A site that mixes exposed hydrophobic side chains with charged ones poses a chemical problem: a binder must cover the oily surface without leaving polar groups stripped of water and unpaired. The target here, a GNAT family N-acetyltransferase from Lactobacillales, offered such a surface to a 74-residue minibinder. All structures and changes in binding described here were computed, not measured.

Target sequence: MTPIVTERLILKPLQIDDYESWFNGFSNRYPAQSPYDEGKLDMSICTADWFANLVGKHNRLRETDDILILAIFDKNYNHIGMIDVATLARANMAWGELGYFIHNQLWRQGFAFEALSALMPYLADTAGFHRIEAHVALENYPSQNLLKKLGFSFETVRKGFMLENNKWTNKAVFYHNLN

Starting binder: SRRRRRIVEALRQFLVLYFNSPPLLRRKQYILEKLAKGINEDNEEEIIREIIDVVFPGATEEQKERIFEKVKKQ

Backbone model:
């Protein structure tokens, strides 16, 4: 896949030689800043072999049209975060689900908006999607506001949609019809 | 319970690193929560091992054992 390049960012699948950058991105995180932020993770199990397995998993998911998973890097190849677009259905729907994260030490620099803005044309023109959804916690106002800035529209609340912490939770459904 | 929550949260953190994808994590979240429901003081280690085998199927036995030890300590 040809990388997507922005003013400050490079979006591409993780590759074997990205191990140190990826490891450092997680290792440099602050403690969790919210209930949905993982914060610091125990990186001691993440050997080069662990990472090579991760790269292989992402490649197979992309090759089978299951999930498109992209790493976000800056121009110095520091790892910023990840983006994913899961194929929900093809044929006459061309329908995907968007997710992303930015390492918390790198928040509030406009990286998510810059990366996701550059991704939308690729999803329409190259990846062949028409409809992209995002499923967001009702109280996650920052994510909802970002989606609105990206051109997503609120559609509905999907009740009891996802199992989290032993409860079926409601999600706000945001959508973007790309074409 | 507190025991269930501790174990689920610890395993979820390793799943974040194992998949690096929220949709993939969500696919495993259901079975993780289901298997964890029965955890008590008498079966904790057996259930943790069962969950690890199901949700990390491509991990080596050495990786699974390291995850197990880390989850126990948390």
């Amino acid at each position: 896949m040809t990388p997507i390049v922005t003013e400050r960012l490079i979006l591409k699948p993780l590759q074997i030689d990205d191990y140190e950058s990826w490891f450092n991105g997680f290792s440099n995180r602050y403690p969790a800043q919210s209930p949905y932020d993982e914060g610091k993770l125990d990186m001691s199990i993440c050997t080069a072999d662990w990472f090579a397995n991760l790269v292989g998993k992402h490649n197979r998911l992309r090759e089978t049209d299951d999930i498109l998973i992209l790493a976000i890097f800056d121009k110095n190849y520091n790892h910023i975060g990840m983006i994913d677009v899961a194929t929900l259905a093809r044929a006459n729907m061309a329908w995907g689900e968007l997710g992303y994260f930015i390492h918390n030490q790198l928040w509030r620099q406009g990286f998510a908006f810059e990366a996701l803005s550059a991704l939308m044309p690729y999803l329409a023109d190259t990846a062949g999607f028409h409809r992209i959804e995002a499923h967001v916690a009702l109280e996650n106002y920052p994510s909802q506001n970002l989606l609105k800035k990206l051109g997503f529209s609120f559609e509905t609340v999907r009740k009891g949609f996802m199992l989290e912490n032993n409860k079926w939770t409601n999600k706000a459904v945001f959508y973007h019809n790309l074409n | 319970s507190r025991r269930r929550r501790r174990i689920v949260e610890a395993l979820r953190q390793f799943l974040v690193l194992y998949f690096n994808s929220p949709p993939l994590l969500r696919r495993k979240q259901y079975i993780l929560e289901k298997l964890a429901k029965g955890i008590n003081e008498d079966n904790e280690e057996e259930i943790i091992r069962e969950i690890i085998d199901v949700v990390f199927p491509g991990a080596t036995e050495e990786q699974k054992e390291r995850i197990f030890e880390k989850v126990k300590k948390q």

Each variant was made by editing the best binder so far, called the template.

Editing Leu17 to Ile, Tyr18 to Met, Ser21 to Asp and Leu24 to His was likely a major setback. In the first helix, Leu17 had nestled among target Trp22, Phe26, Leu41, Met43 and Cys46, and Tyr18 against target Trp50 and Lys57. Further along, Ser21 had met target Ile69, and Leu24 target Leu61 and Ile67. The variant could not be placed reliably, leaving the cause unresolved.

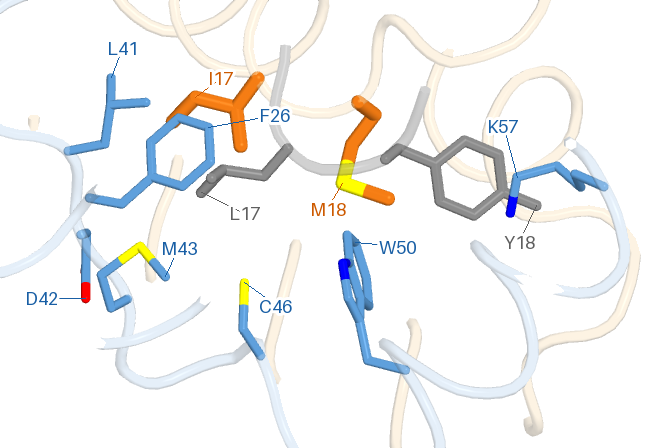
Leu17 to Ile and Tyr18 to Met are overlaid on the template's pose, with old side chains gray, new ones orange and target residues, including Phe26, Trp50 and Lys57, blue. Here and below, any dashes link polar atoms that lie close in one sampled model; only those that persist from model to model count as bonds in the text.

If Phe19 to Tyr and Asn20 to Gly were made, binding was likely to be far poorer. Tyr19 preserved the contacts with target Lys57 and His58. Asn20, in the loop after the first helix, had hydrogen-bonded to target Trp22 and rested against Phe26 and Leu54, whereas glycine only grazed the pocket. Backbone hydrogen bonds to target Trp50 and Lys57 also disappeared.

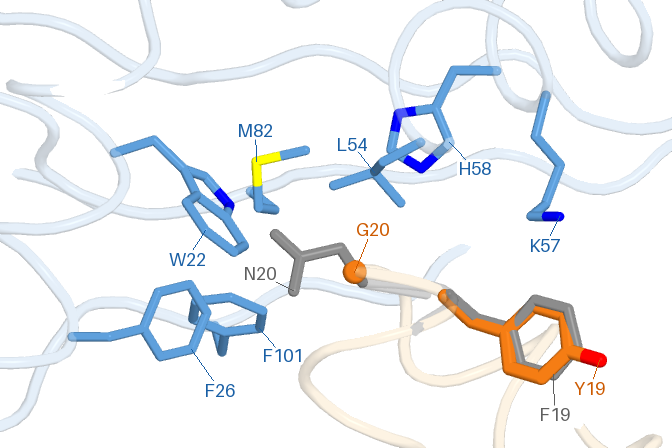
Asn20 to Gly and Phe19 to Tyr are shown with target Trp22, Phe26, Lys57 and His58.

With Tyr18 to Asp and Leu24 to Phe introduced, predicted affinity fell sharply. Asp18 formed a salt bridge with target Lys57 but gave up the backbone bond to it and the packing against target Trp50. Phe24 retained target Ile67 but lost Leu61. The new charge pair apparently could not repay the combined losses.

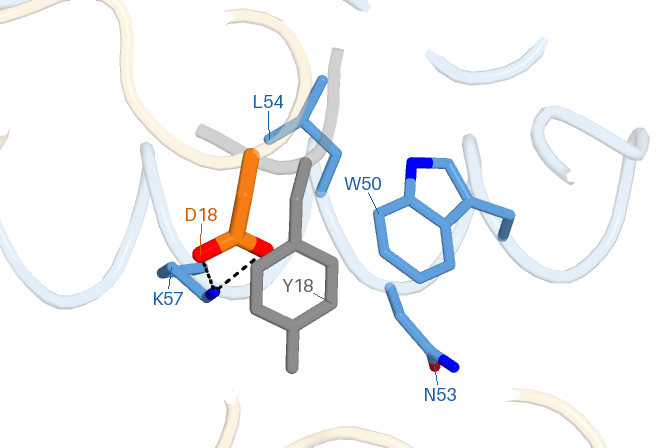
Tyr18 to Asp is shown beside target Trp50 and Lys57.

The Gln13 to Met and Tyr18 to Ile variant showed greatly reduced predicted binding. Gln13 had leaned on target Leu41. Branched isoleucine may have been a poor substitute for the ring beside target Trp50, but no dependable pose emerged to test that idea.

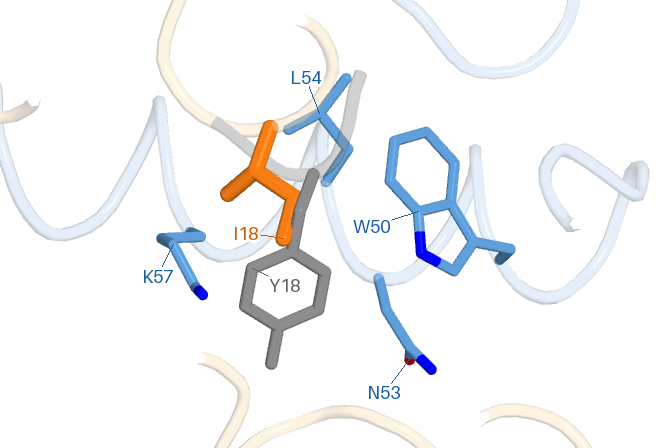
Tyr18 to Ile is shown with target Trp50, Asn53 and Lys57.

Editing Pro23 to Val and Gln63 to Ile was likely a large improvement. Near the start of the second helix, Val23 kept proline's contacts with target Asp84 and Ala86, reached target Ile67 and Glu97, and made a backbone hydrogen bond to Asp84, plausibly through the amide hydrogen that proline lacks. Binder Ser21 also bonded to that aspartate. In the fourth helix, Ile63 offered target Trp50 a more hydrophobic neighbor. Either edit could have contributed, and both entered the template.

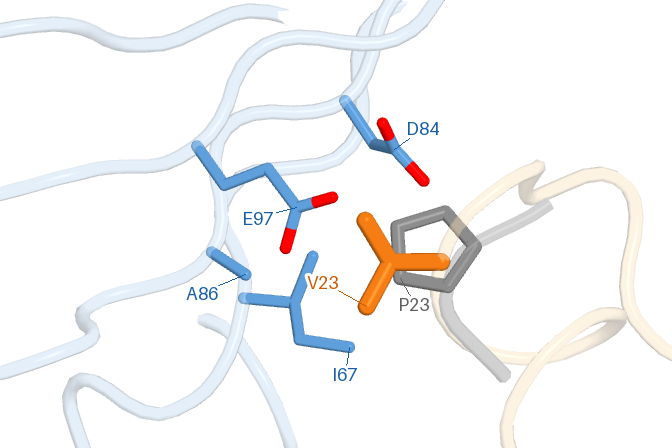
Pro23 to Val is shown among target Ile67, Asp84, Ala86 and Glu97.

If Tyr18 to Glu and Arg66 to Ile were made, binding was likely to be comparable, and the template stood. Unlike the shorter aspartate, Glu18 hydrogen-bonded to target Trp50 and held target Lys57 by both a salt bridge and the backbone bond, perhaps offsetting the missing ring. Ile66 stayed against target Ile45 but lost arginine's bond to the target Ser44 backbone.

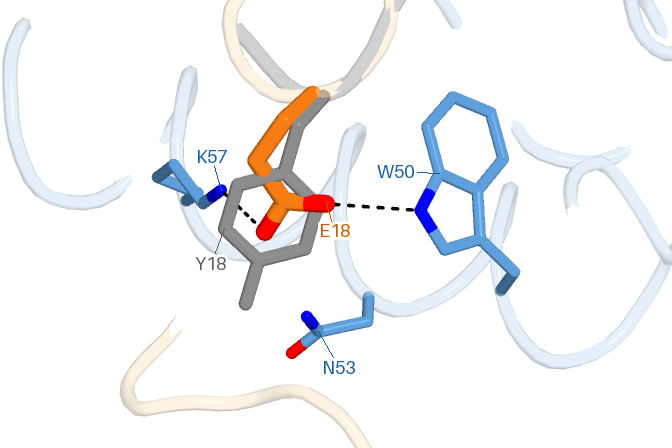
Tyr18 to Glu is shown with target Trp50, Asn53 and Lys57.

With Phe19 to Tyr and Asn20 to Gly introduced into this newer template, predicted affinity held steady, and neither was kept. Gly20 again forfeited the bond to target Trp22, but the backbone bonds to target Trp50 and Lys57 survived. The cost of this pair seemed to depend on the surrounding sequence.

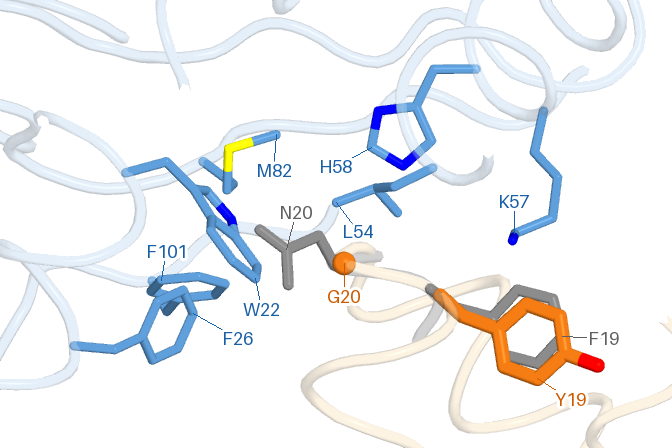
Asn20 to Gly and Phe19 to Tyr are shown near target Trp22, Leu54, His58 and Met82.

The Asn20 to Gly and Lys37 to Ser variant showed much weaker modelled binding. Lys37 had only brushed target Asn166, and serine found no lasting partner. Glycine vacated the pocket, and this time the backbone bonds to target Trp50 and Lys57 broke, suggesting that the first helix sat less securely without Asn20.

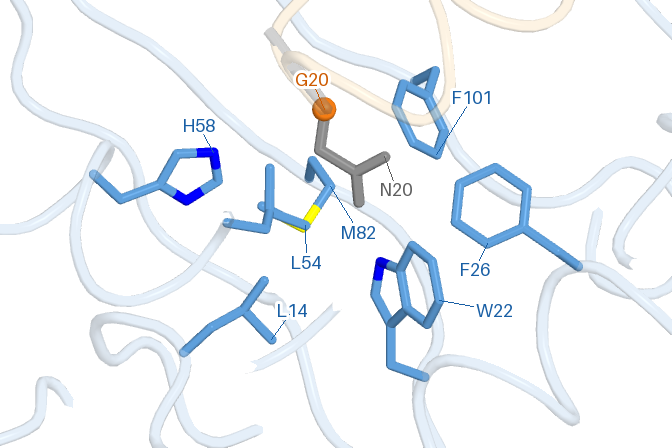
Asn20 to Gly is shown among target Trp22, Phe26, Leu54 and Met82.

Editing Arg12 to Tyr, Tyr18 to Phe, Val23 to Pro and Lys70 to Ala was likely a severe setback. The salt bridges from Arg12 to target Glu38 and from Lys70 to target Asp42 vanished. Phe18 still lay against target Trp50 and Lys57 but lacked the backbone bond, and Pro23 surrendered the one to target Asp84. No single loss could be blamed.

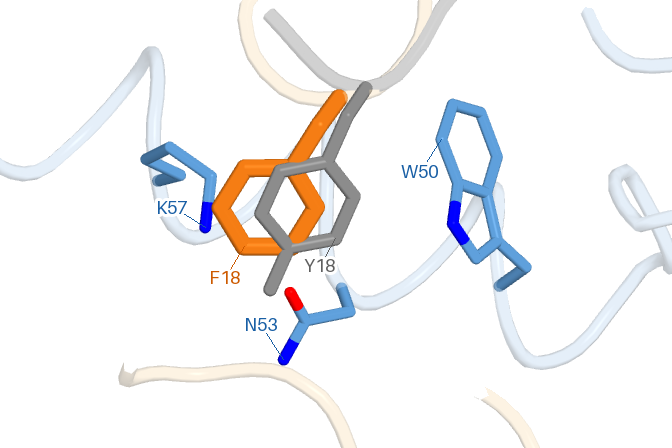
Tyr18 to Phe is shown beside target Trp50 and Lys57.

If Asn20 to Val, Ser21 to Phe, Tyr30 to Met and Ile67 to Leu were made, binding was likely to be much poorer. The loop lost the side chains that had bonded to target Trp22 and Asp84. Tyr30 had covered target Leu163 and Trp168, and binder Ile67 target Ile45 and Trp50. Crowding in the loop was a possible cause, but no trustworthy pose was found.

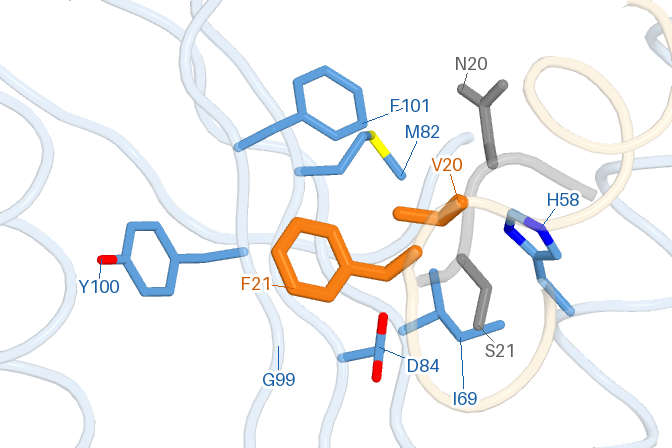
Asn20 to Val and Ser21 to Phe are shown with target Ile69, Met82 and Asp84.

With Val16 to His, Leu17 to Phe, Pro22 to Arg and Lys70 to Ala introduced, computed affinity dropped steeply. His16 and Arg22 both made polar contacts with target Glu38, and Phe17 occupied leucine's pocket. However, Arg22 left target Gly99 and Tyr100, Ala70 released target Asp42 and Ser44, and the backbone bonds to target Trp50 and Lys57 were lost, apparently outweighing the gains.

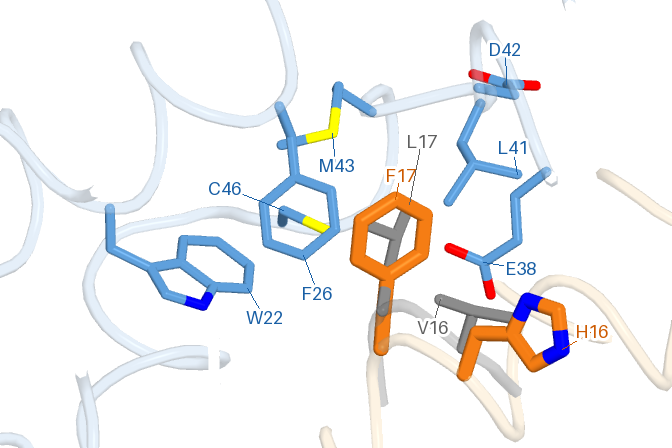
Leu17 to Phe and Val16 to His are shown with target Trp22, Phe26, Glu38 and Leu41.

The Pro22 to Met and Arg66 to Asp variant showed strongly reduced predicted binding. Pro22 had rested on target Asp84, Gly99, Tyr100 and Phe101, and Arg66 had bonded to target Ser44. The charge reversal may have repelled nearby target acids, although without a reliable pose this remained conjecture.

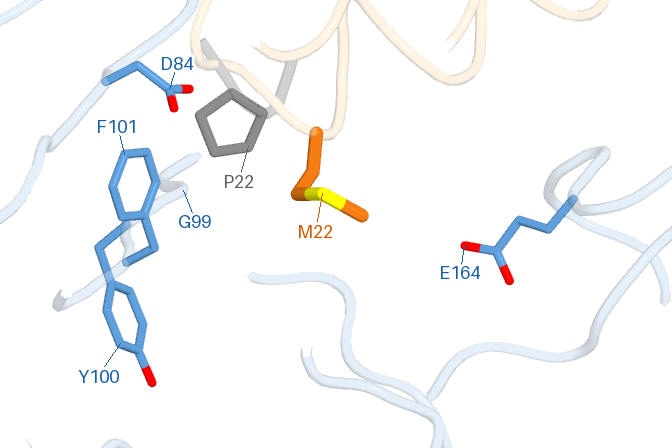
Pro22 to Met is shown with target Asp84, Tyr100, Phe101 and Glu164.

Editing Val16 to Leu, Phe19 to Tyr, Glu33 to Leu and Pro57 to Asp was likely an improvement. The longer Leu16 reached target Phe26, while Tyr19 kept the old contacts. Leu33 traded hydrogen bonds to the backbone of target Asn165 and Asn166 for packing against target Leu163, and Asp57, in a loop, skimmed target Lys57. Binder Tyr18 and Gly58 also engaged target Asn53. Added hydrophobic burial may have helped, though no edit was isolated. All four joined the template.

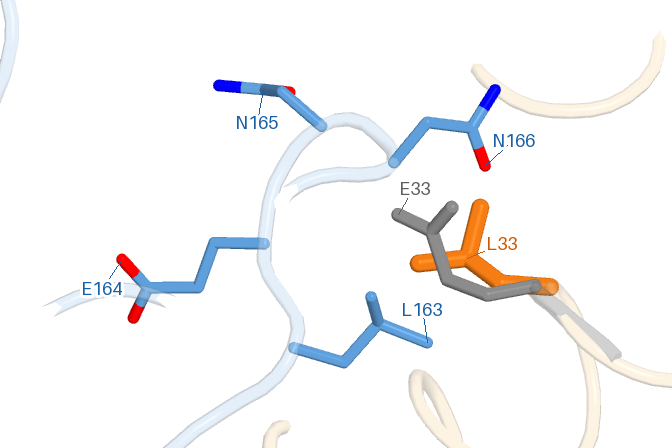
Glu33 to Leu is shown beside target Leu163, Glu164, Asn165 and Asn166.

If Leu17 to Ile, Arg26 to His, Tyr30 to Met and Ile63 to Val were made, binding was likely to be far weaker. Ile17 lost target Phe26 and the backbone bond to Trp50, His26 lost arginine's links to target Glu97 and His135, and Met30 lost target Leu163. Val63 still touched target Trp50, but binder Tyr18 no longer bonded to target Asn53 or Lys57. Shorter or reshaped side chains seemed to loosen several patches at once.

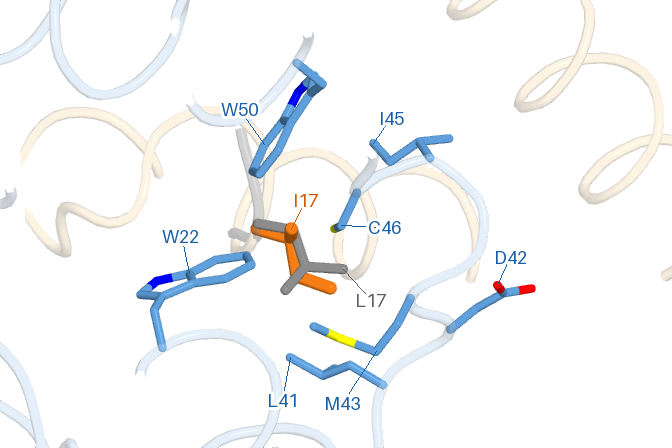
Leu17 to Ile is shown among target Trp22, Leu41, Met43, Cys46 and Trp50.

With Pro22 to Met and Glu45 to Asp introduced, predicted affinity was about unchanged, so the template stayed. Met22 kept target Tyr100 and Phe101, lost Gly99 and added a backbone bond to target Asp84. Binder position 45 had no steady contact before or after. This tolerance pointed to Arg66 to Asp as the likelier culprit in the earlier pairing.

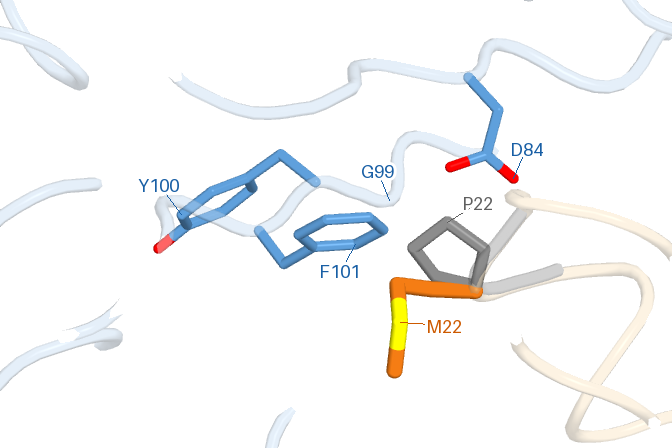
Pro22 to Met is shown with target Asp84, Gly99, Tyr100 and Phe101.

The best design overall, predicted to bind far better than the start, carried Val16 to Leu, Phe19 to Tyr, Pro23 to Val, Glu33 to Leu, Pro57 to Asp and Gln63 to Ile.

Final binder: SRRRRRIVEALRQFLLLYYNSPVLLRRKQYILLKLAKGINEDNEEEIIREIIDVVFDGATEEIKERIFEKVKKQ

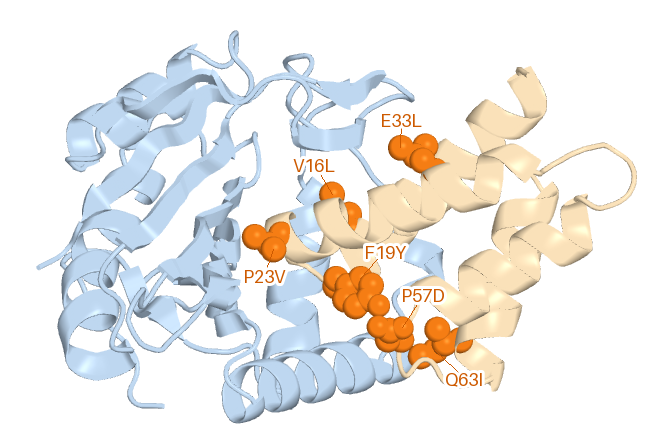
The final complex is shown with the target pale blue, the binder pale orange and the changed side chains as orange spheres.

The predictions favored an interface centered on binder positions 16 to 26: leucine at 17 in the hydrophobic pocket, tyrosine at 18 (with glutamate tolerated), small polar Asn20 and Ser21, valine at 23 with its backbone free to bond to target Asp84, and Arg26 opposite target Glu97. Around that core they favored hydrophobic packing from binder Leu16, Tyr30, Leu33, Ile63 and Ile67, and positive charges at 12 and 70 facing target acids. Because edits came in groups, these preferences were inferences. The changes to avoid appeared to be proline at 23, aspartate at 66, glycine at 20 in most settings, and any combination that cost position 18 its backbone hydrogen bond to target Lys57.